A helical tryptophan, with two loop aspartates nearby, is the landmark of this site on the target, a PilT domain protein from Actinomycetota. The binder is a nanobody. Every structure and outcome here is a prediction model's view of the interface, with nothing measured at the bench.

Target: MRLLLDTHVVLWQLSGQRQLGDGARAAIAAAEELAFSVVSYAEIGVKAGVGKLTVPDDLDTHVANAGIRMLGLSAAHGLAVAKLPLHHRDPFDRLLIAQAREEGYTLLSADRRVRAYDVPVLDPLT

Starting design: DVQLVESGGGLVQPGGSLRLSCAASGFTFSPNMMGWFRQAPGKEREFIGAISGSGSITYYEVSEKGRFTISRDNSKNTLYLQMNSLRPEDTAVYYCAAVRLGYDTVDVDYWGQGTLVTVSS

Co-folded model of the target and the binder:
């Protein structure tokens, strides 16, 4: 299973505020690949720029050291957003869904709005 | 039993500064995300911000950028809120809380008792 972690899952793990469920831990341990998108870094950057969020300066190093590869954003990912139904209006989440569909990832996300899309989703809390 | 006890509230003039403290007991403080809320007279309780257990991640309501700073001292089981450039509209009861942040929600595990801050000339 190739897992694409959403922004909140990584921040929860870094902060320790929420524990992954036993199923999610098992899926991560068995995963062929763990990925975290540059789109999530952009979301973090936008929030930090307006003062809503502060993260460690070396967040990307922490993520890499956890064995999570960085997923780049392609033109195909960007254009694929236009094909998504309007269930979810957040452009960062729509980009993540498009990336997961285009690249064949299962999205690790607790966001119920994501489940309205045709993309495999695993709940990080179960 | 879990206790969160705020202190440091009081009367302050506009433009002044105030540091609130929250002493925590009855649970393991260091792994828990902690946050601050306030409730002005006649208004709903509103989220100010939160800080991760290690202190490495902070979250703030955008309107409070640059005036309020959340910090913690895990050796003292204490959460802090530094408030600068205070305005009359900052008058409220301030609450410490143990929290978990969702996608668009703040879930509160434990509430403090509150401390009153009054900003008036």
């Amino acid at each position: 299973m190739r897992l694409l972690l959403d922004t909140h899952v990584v921040l929860w793990q870094l902060s320790g505020q929420r524990q992954l469920g036993d199923g999610a831990r098992a899926a991560i341990a068995a995963a062929e690949e763990l990925a975290f998108s540059v789109v999530s870094y952009a979301e973090i950057g936008v929030k930090a720029g307006v003062g809503k969020l502060t993260v460690p300066d070396d967040l990307d190093t922490h993520v890499a050291n956890a064995g999570i590869r960085m997923l780049g954003l392609s033109a195909a990912h960007g254009l694929a957003v236009a094909k998504l139904p309007l269930h979810h209006r957040d452009p960062f989440d729509r980009l993540l869904i498009a990336q997961a569909r285009e690249e064949g990832y299962t999205l690790l996300s607790a966001d119920r709005r994501v489940r309205a899309y045709d993309v495999p989703v695993l709940d990080p809390l179960t | 039993d879990v206790q969160l006890v705020e202190s440091g509230g009081g009367l302050v003039q506009p433009g002044g500064s105030l540091r609130l403290s929250c002493a925590a007991s009855g649970f393991t403080f260091s792994p828990n995300m902690m946050g601050w809320f306030r409730q002005a007279p006649g208004k709903e309780r509103e989220f100010i911000g939160a800080i991760s257990g290690s202190g490495s991640i902070t979250y703030y309501e955008v309107s409070e950028k640059g005036r309020f700073t959340i910090s913690r001292d895990n050796s003292k089981n204490t959460l802090y809120l530094q408030m600068n450039s205070l305005r009359p509209e900052d008058t409220a009861v301030y609450y410490c809380a143990a929290v978990r942040l969702g996608y668009d929600t703040v879930d509160v595990d434990y509430w403090g008792q509150g401390t009153l801050v009054t900003v008036s000339s």

Numbering runs sequentially along each chain rather than by an antibody scheme, and residues are the binder's unless marked as the target's. Each variant is compared with the working design, the best so far.

## Variant 1: Ile57

Threonine in place of Ile57 is predicted to weaken binding greatly. This CDR2 isoleucine rests against target Leu14 and Ser15. The variant cannot be placed reliably, so the cost of a smaller, more polar side chain beside that leucine is only an inference.

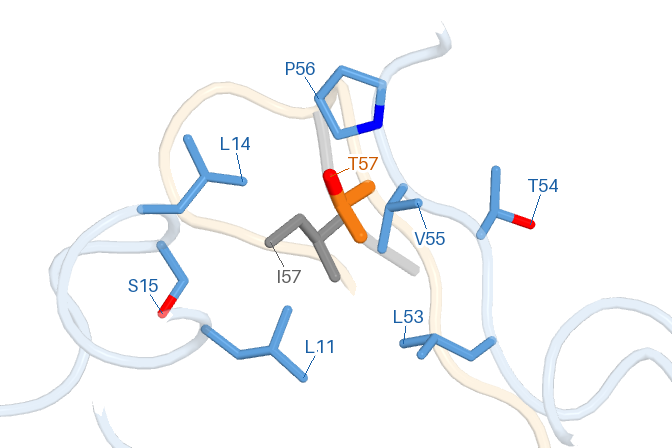
Threonine (orange) in place of Ile57 (gray), overlaid on the earlier pose, with target residues including Leu14 and Ser15 in blue. Only one of the repeated predictions is pictured each time, with dashes for its possible hydrogen bonds; the text follows the consensus of the predictions, so the two can differ.

## Variant 2: Tyr59

With serine in place of Tyr59, computed binding goes down sharply. The CDR2 tyrosine lies against target Leu53. No dependable complex emerges, but serine is plausibly too small to cover that nonpolar side chain.

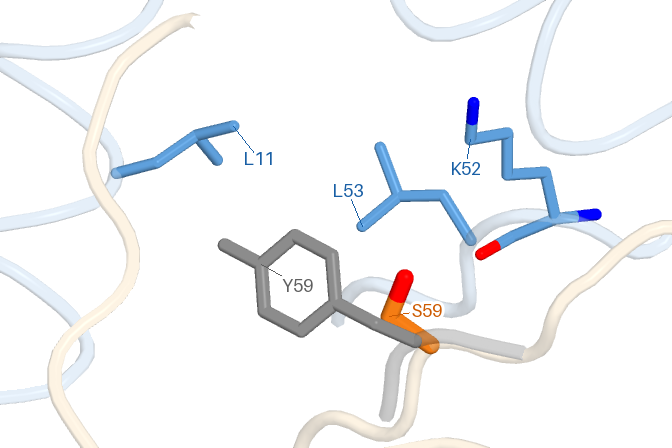
Serine in place of Tyr59, overlaid on the earlier pose beside target Leu11, Lys52 and Leu53.

## Variant 3: Thr58 and Tyr59

A design with serine in place of Thr58 and leucine in place of Tyr59 is far less likely to bind, by the model. The original threonine hydrogen-bonds to target Thr54, next to the tyrosine's contact with target Leu53. The new arrangement is uncertain, and neither edit can be blamed alone.

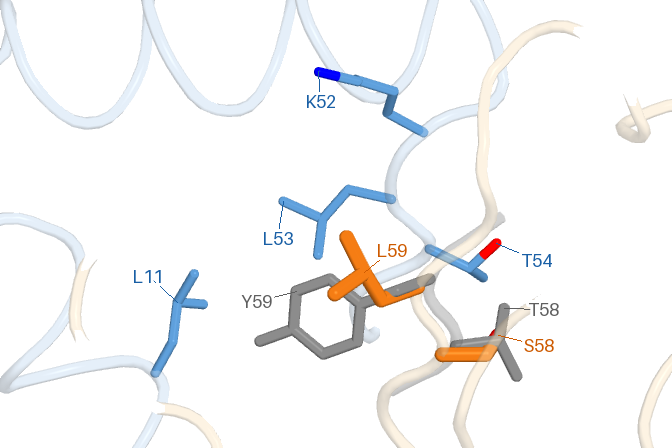
Serine in place of Thr58 and leucine in place of Tyr59, near target Leu53 and Thr54.

## Variant 4: Ser56

Leucine in place of Ser56, in CDR2, is predicted to boost binding and is carried forward. Serine meets only target Pro56, while leucine also reaches target His62. Nearby, Ile57 trades target Ser15 for Leu11, framework Tyr60 settles against target Lys52, and Thr58 loses its side-chain hydrogen bond. The wider nonpolar contact probably outweighs that loss.

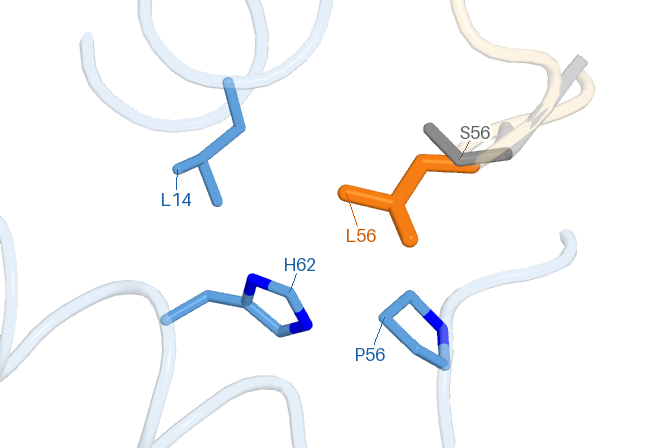
Leucine in place of Ser56, with target Leu14, Pro56 and His62.

## Variant 5: Tyr103

Glycine in place of Tyr103 is predicted to diminish binding severely. This CDR3 tyrosine nestles among target Asp6, His8, Trp12, Ala110 and Asp111, hydrogen-bonding to the target's Asp6, Ser109 and Ala110 backbone. Glycine merely grazes target His8 and Ala110, presumably leaving the pocket empty.

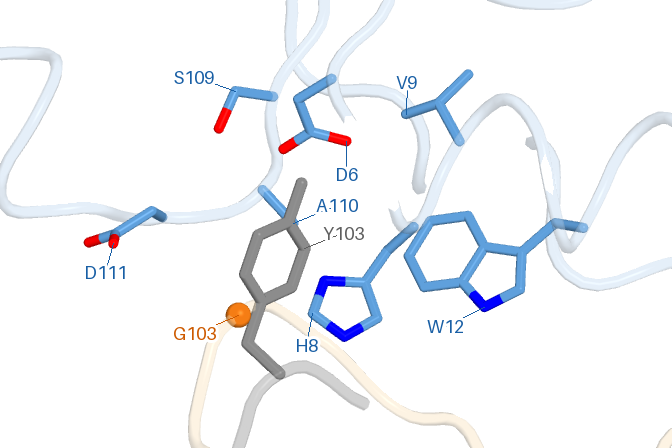
Glycine in place of Tyr103, among target Asp6, His8, Trp12 and Ala110.

## Variant 6: Tyr59 and Leu101

With glutamine in place of Tyr59 and lysine in place of Leu101, computed binding goes down. Glutamine still meets target Leu53, but Tyr60 no longer leans on target Lys52. In CDR3, the backbone at 101 keeps its hydrogen bond to target Trp12 and loses that to target Gln17. Either edit could be responsible.

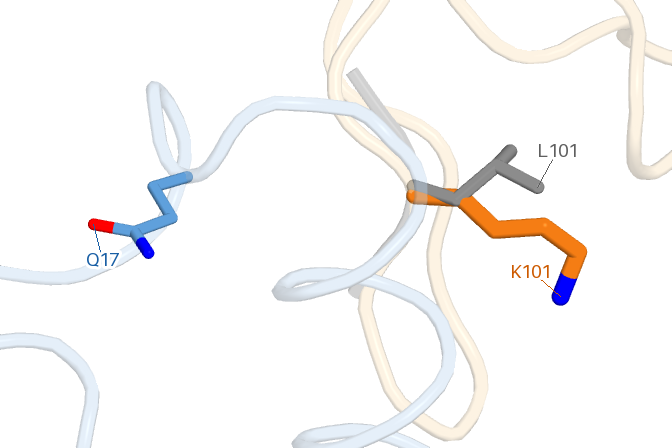
Lysine in place of Leu101, with target Gln17.

## Variant 7: Ser54

Asparagine in place of Ser54 is predicted to strengthen binding, and it joins the working design. The CDR2 serine has no lasting partner, whereas asparagine lies against target Ser15 and hydrogen-bonds to the backbone of target Leu14 and Ser15. Its amide seems to span a gap that the shorter hydroxyl cannot.

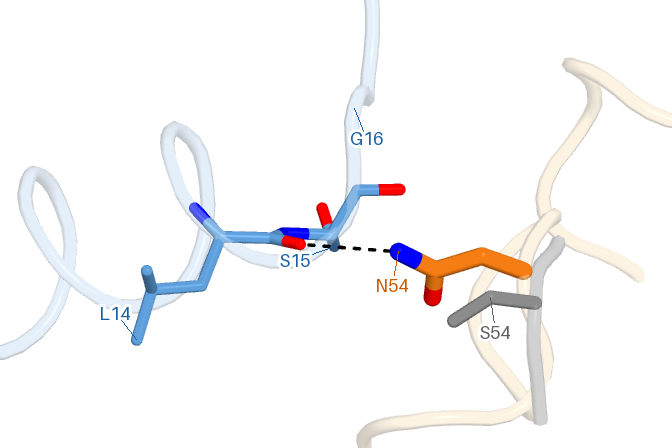
Asparagine in place of Ser54, beside target Leu14, Ser15 and Gly16.

## Variant 8: Gly53 and Thr58

With alanine in place of Gly53 and isoleucine in place of Thr58, the nanobody is more likely to bind, by the model. Both CDR2 edits are kept. Where glycine only brushes target Ser15, alanine fits against target Gly16 and Gln17, and its backbone hydrogen-bonds to target Ser15 and Gln17. Asn54 also gains a backbone bond to target Ser15. Isoleucine preserves the backbone pairing with target Thr54 and adds packing there. A snugger fit at either position could explain the gain.

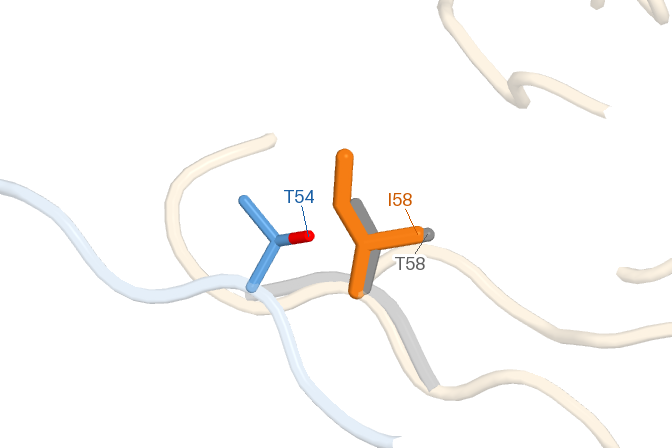
Isoleucine in place of Thr58, with target Thr54.

## Variant 9: Gly102

Tryptophan in place of Gly102 is predicted to weaken binding. The CDR3 glycine skims target Trp12 and Gln19, while the indole reaches target Leu125. That added contact leaves the decline unexplained, though the loop may need glycine's flexibility.

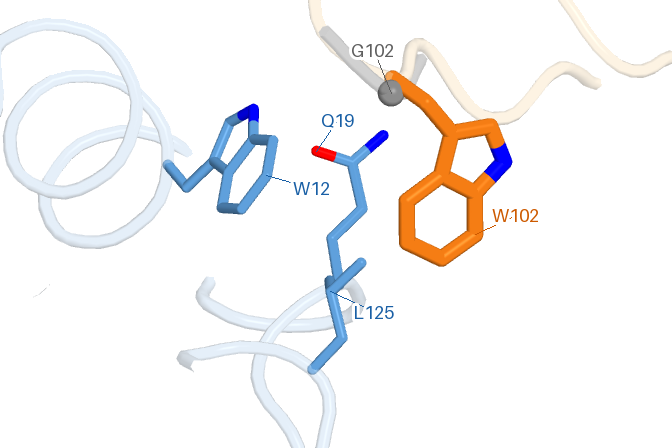
Tryptophan in place of Gly102, with target Trp12, Gln19 and Leu125.

## Variant 10: Leu101

With valine in place of Leu101, computed binding goes down. The backbone hydrogen bond here, made to target Gln19 in the current working design, switches to target Trp12. Ala53 also lets go of target Gln17, and Asn54 loses a backbone bond to target Ser15, suggesting that this CDR3 position affects how CDR2 sits.

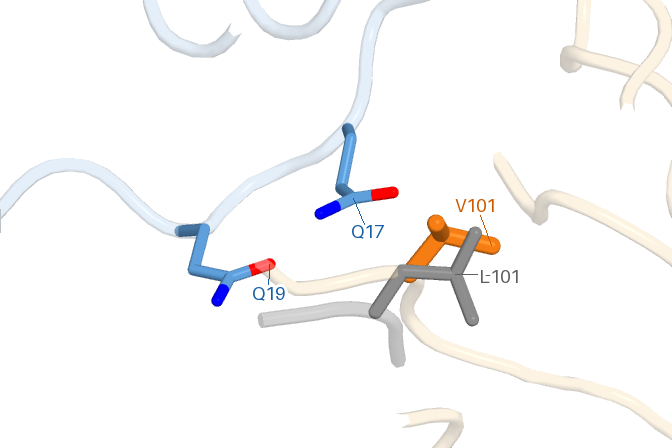
Valine in place of Leu101, near target Gln17 and Gln19.

## Variant 11: Tyr103

Asparagine in place of Tyr103 leaves the design less likely to bind, by the model. It retains contact with target His8 and Ala110 but gives up the tyrosine's hydrogen bonds and its packing with target Asp6, Trp12 and Asp111. The amide is probably too short for this pocket.

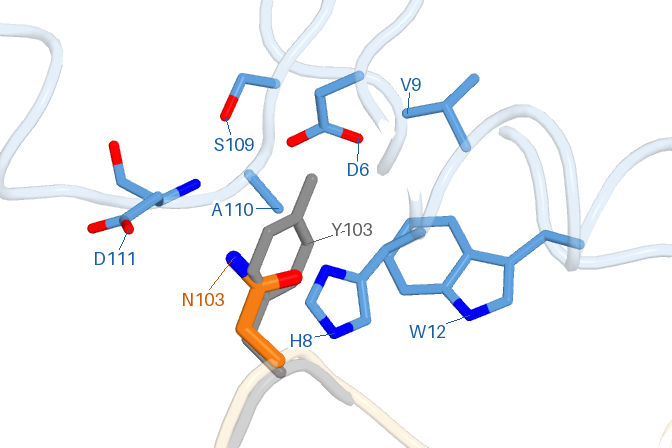
Asparagine in place of Tyr103, among target Asp6, His8, Trp12 and Ala110.

## Variant 12: Tyr103

Arginine in place of Tyr103 is predicted to diminish binding. It forms salt bridges with target Asp6, Asp93 and Asp111 and hydrogen-bonds to target His8, yet loses target Trp12 and Ala110 and approaches the target's positively charged Arg113. Charge pairing apparently cannot replace the ring's fit, perhaps because burying charges means stripping away their water.

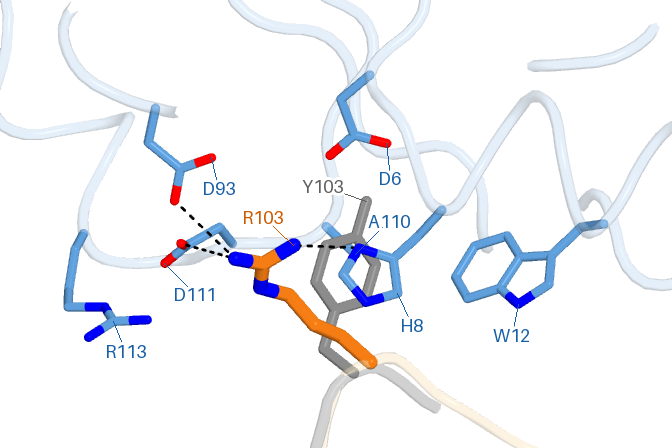
Arginine in place of Tyr103, with target Asp6, Asp93, Asp111 and Arg113.

## Variant 13: Tyr103

With threonine in place of Tyr103, computed binding goes down. Only glancing contacts with the pocket remain, and the hydroxyl likely sits too near the backbone to reach target Asp6. As with the earlier replacements here, Leu56 also slips off target His62.

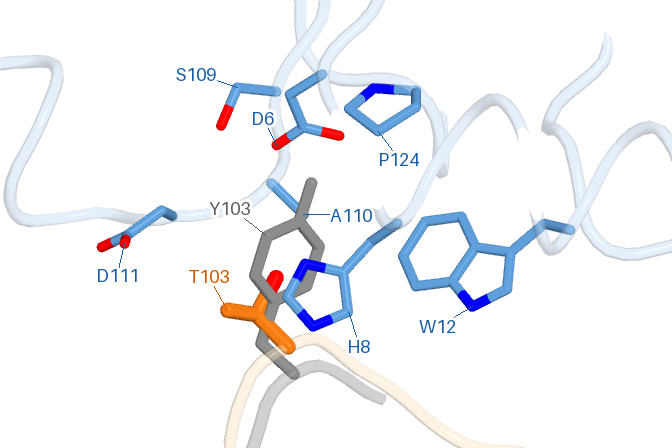
Threonine in place of Tyr103, among target Asp6, His8, Trp12 and Asp111.

## Variant 14: Met33 and Ser52

Arginine in place of Met33, together with isoleucine in place of Ser52, is predicted to weaken binding drastically. The CDR1 methionine touches target Gln17 and the CDR2 serine touches target Ser15. Added charge or bulk may be at fault, but there is no trustworthy structure, and the edits cannot be separated.

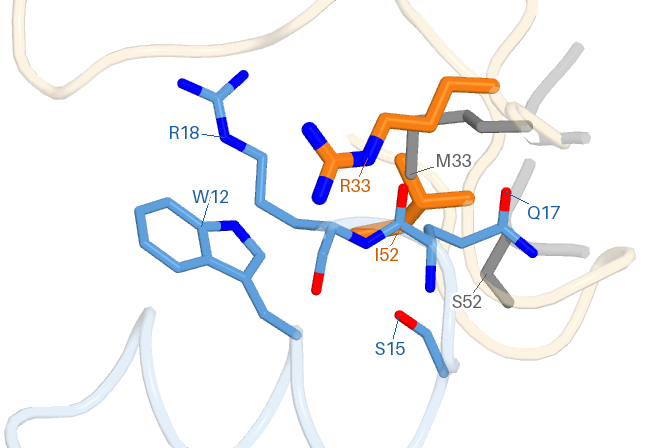
Arginine in place of Met33 and isoleucine in place of Ser52, near target Ser15 and Gln17.

## Variant 15: Asp104

Phenylalanine in place of Asp104 makes the nanobody less likely to bind, by the model. This CDR3 aspartate pairs with target Arg113 in the starting design but has no consistent partner by now. The ring hardly reaches target Asp111 and Arg113, while Ala53 loses its bonds to target Ser15 and Gln17. A nonpolar group may suit this charged patch poorly.

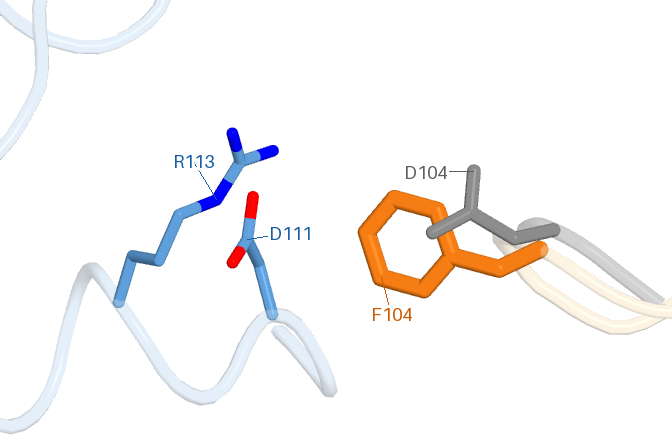
Phenylalanine in place of Asp104, beside target Asp111 and Arg113.

## Variant 16: Pro31 and Gly102

With serine in place of Pro31 and aspartate in place of Gly102, computed binding goes down steeply. The CDR1 proline's faint contact with target Gln17 disappears. Aspartate gains a salt bridge to target Arg18, but Ala53 loses its bonds to target Ser15 and Gln17. Proline and glycine both shape loops, so either edit might disturb the fit.

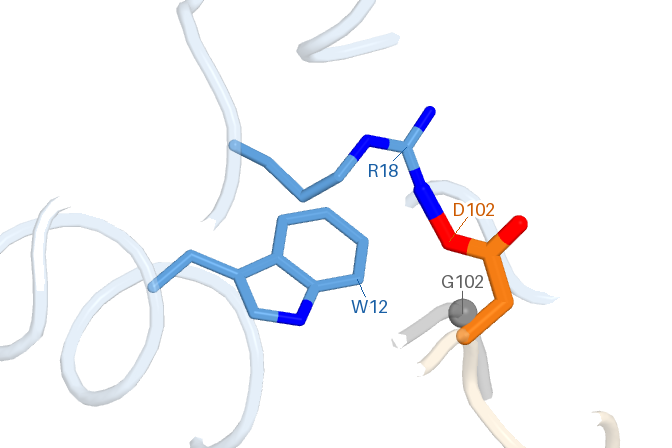
Aspartate in place of Gly102, with target Trp12 and Arg18.

## Variant 17: Leu56

Valine in place of Leu56 is predicted to diminish binding greatly. Like the original serine, it touches target Pro56 but misses target His62. Ala53 also loses target Gln17, and Asn54 a hydrogen bond to target Ser15. Nonpolar character seems insufficient without leucine's reach.

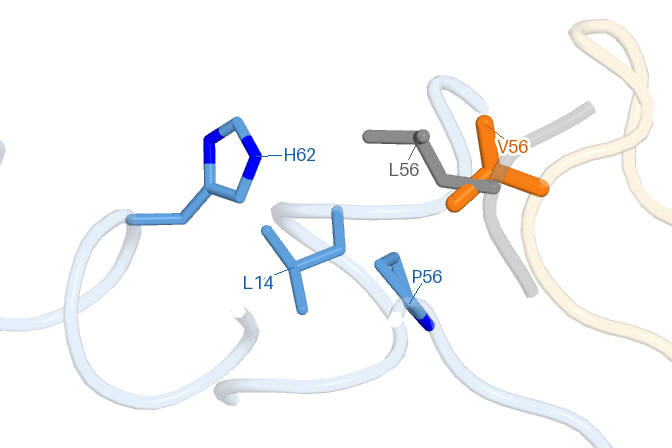
Valine in place of Leu56, with target Leu14, Pro56 and His62.

## The resulting design

The best design overall is variant 8, which carries Ala53, Asn54, Leu56 and Ile58. By the model, it is far more likely to bind than the start, and its interface is predicted with confidence.

Final design: DVQLVESGGGLVQPGGSLRLSCAASGFTFSPNMMGWFRQAPGKEREFIGAISANGLIIYYEVSEKGRFTISRDNSKNTLYLQMNSLRPEDTAVYYCAAVRLGYDTVDVDYWGQGTLVTVSS

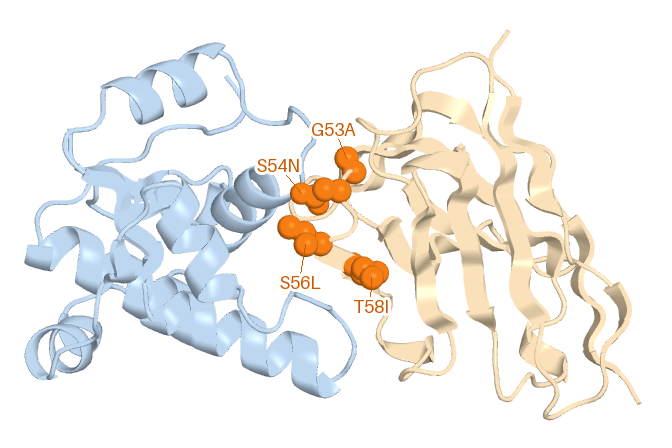
The final complex, with the target pale blue, the binder pale orange and side chains that differ from the start as orange spheres.

## What this target wants

The predictions favor an interface carried by CDR2 and the CDR3 tyrosine at 103. That tyrosine offers a ring to target His8 and Trp12 and a hydroxyl to target Asp6, and it outranks every replacement tried.

In CDR2, they favor an amide at 54 for the target's backbone, a leucine at 56 long enough to meet target His62, isoleucine at 57 and tyrosine at 59. Ala53 and Ile58 are favored as a pair, and the backbone at 58 and 60 bonds to target Thr54 and Lys52.

The predictions argue against shortening 56, 57, 59, 101 or 103, and against large aromatics at 102 or 104. New salt bridges are no guarantee of better computed binding, and variants that pull Ala53 away from target Gln17 consistently fare worse.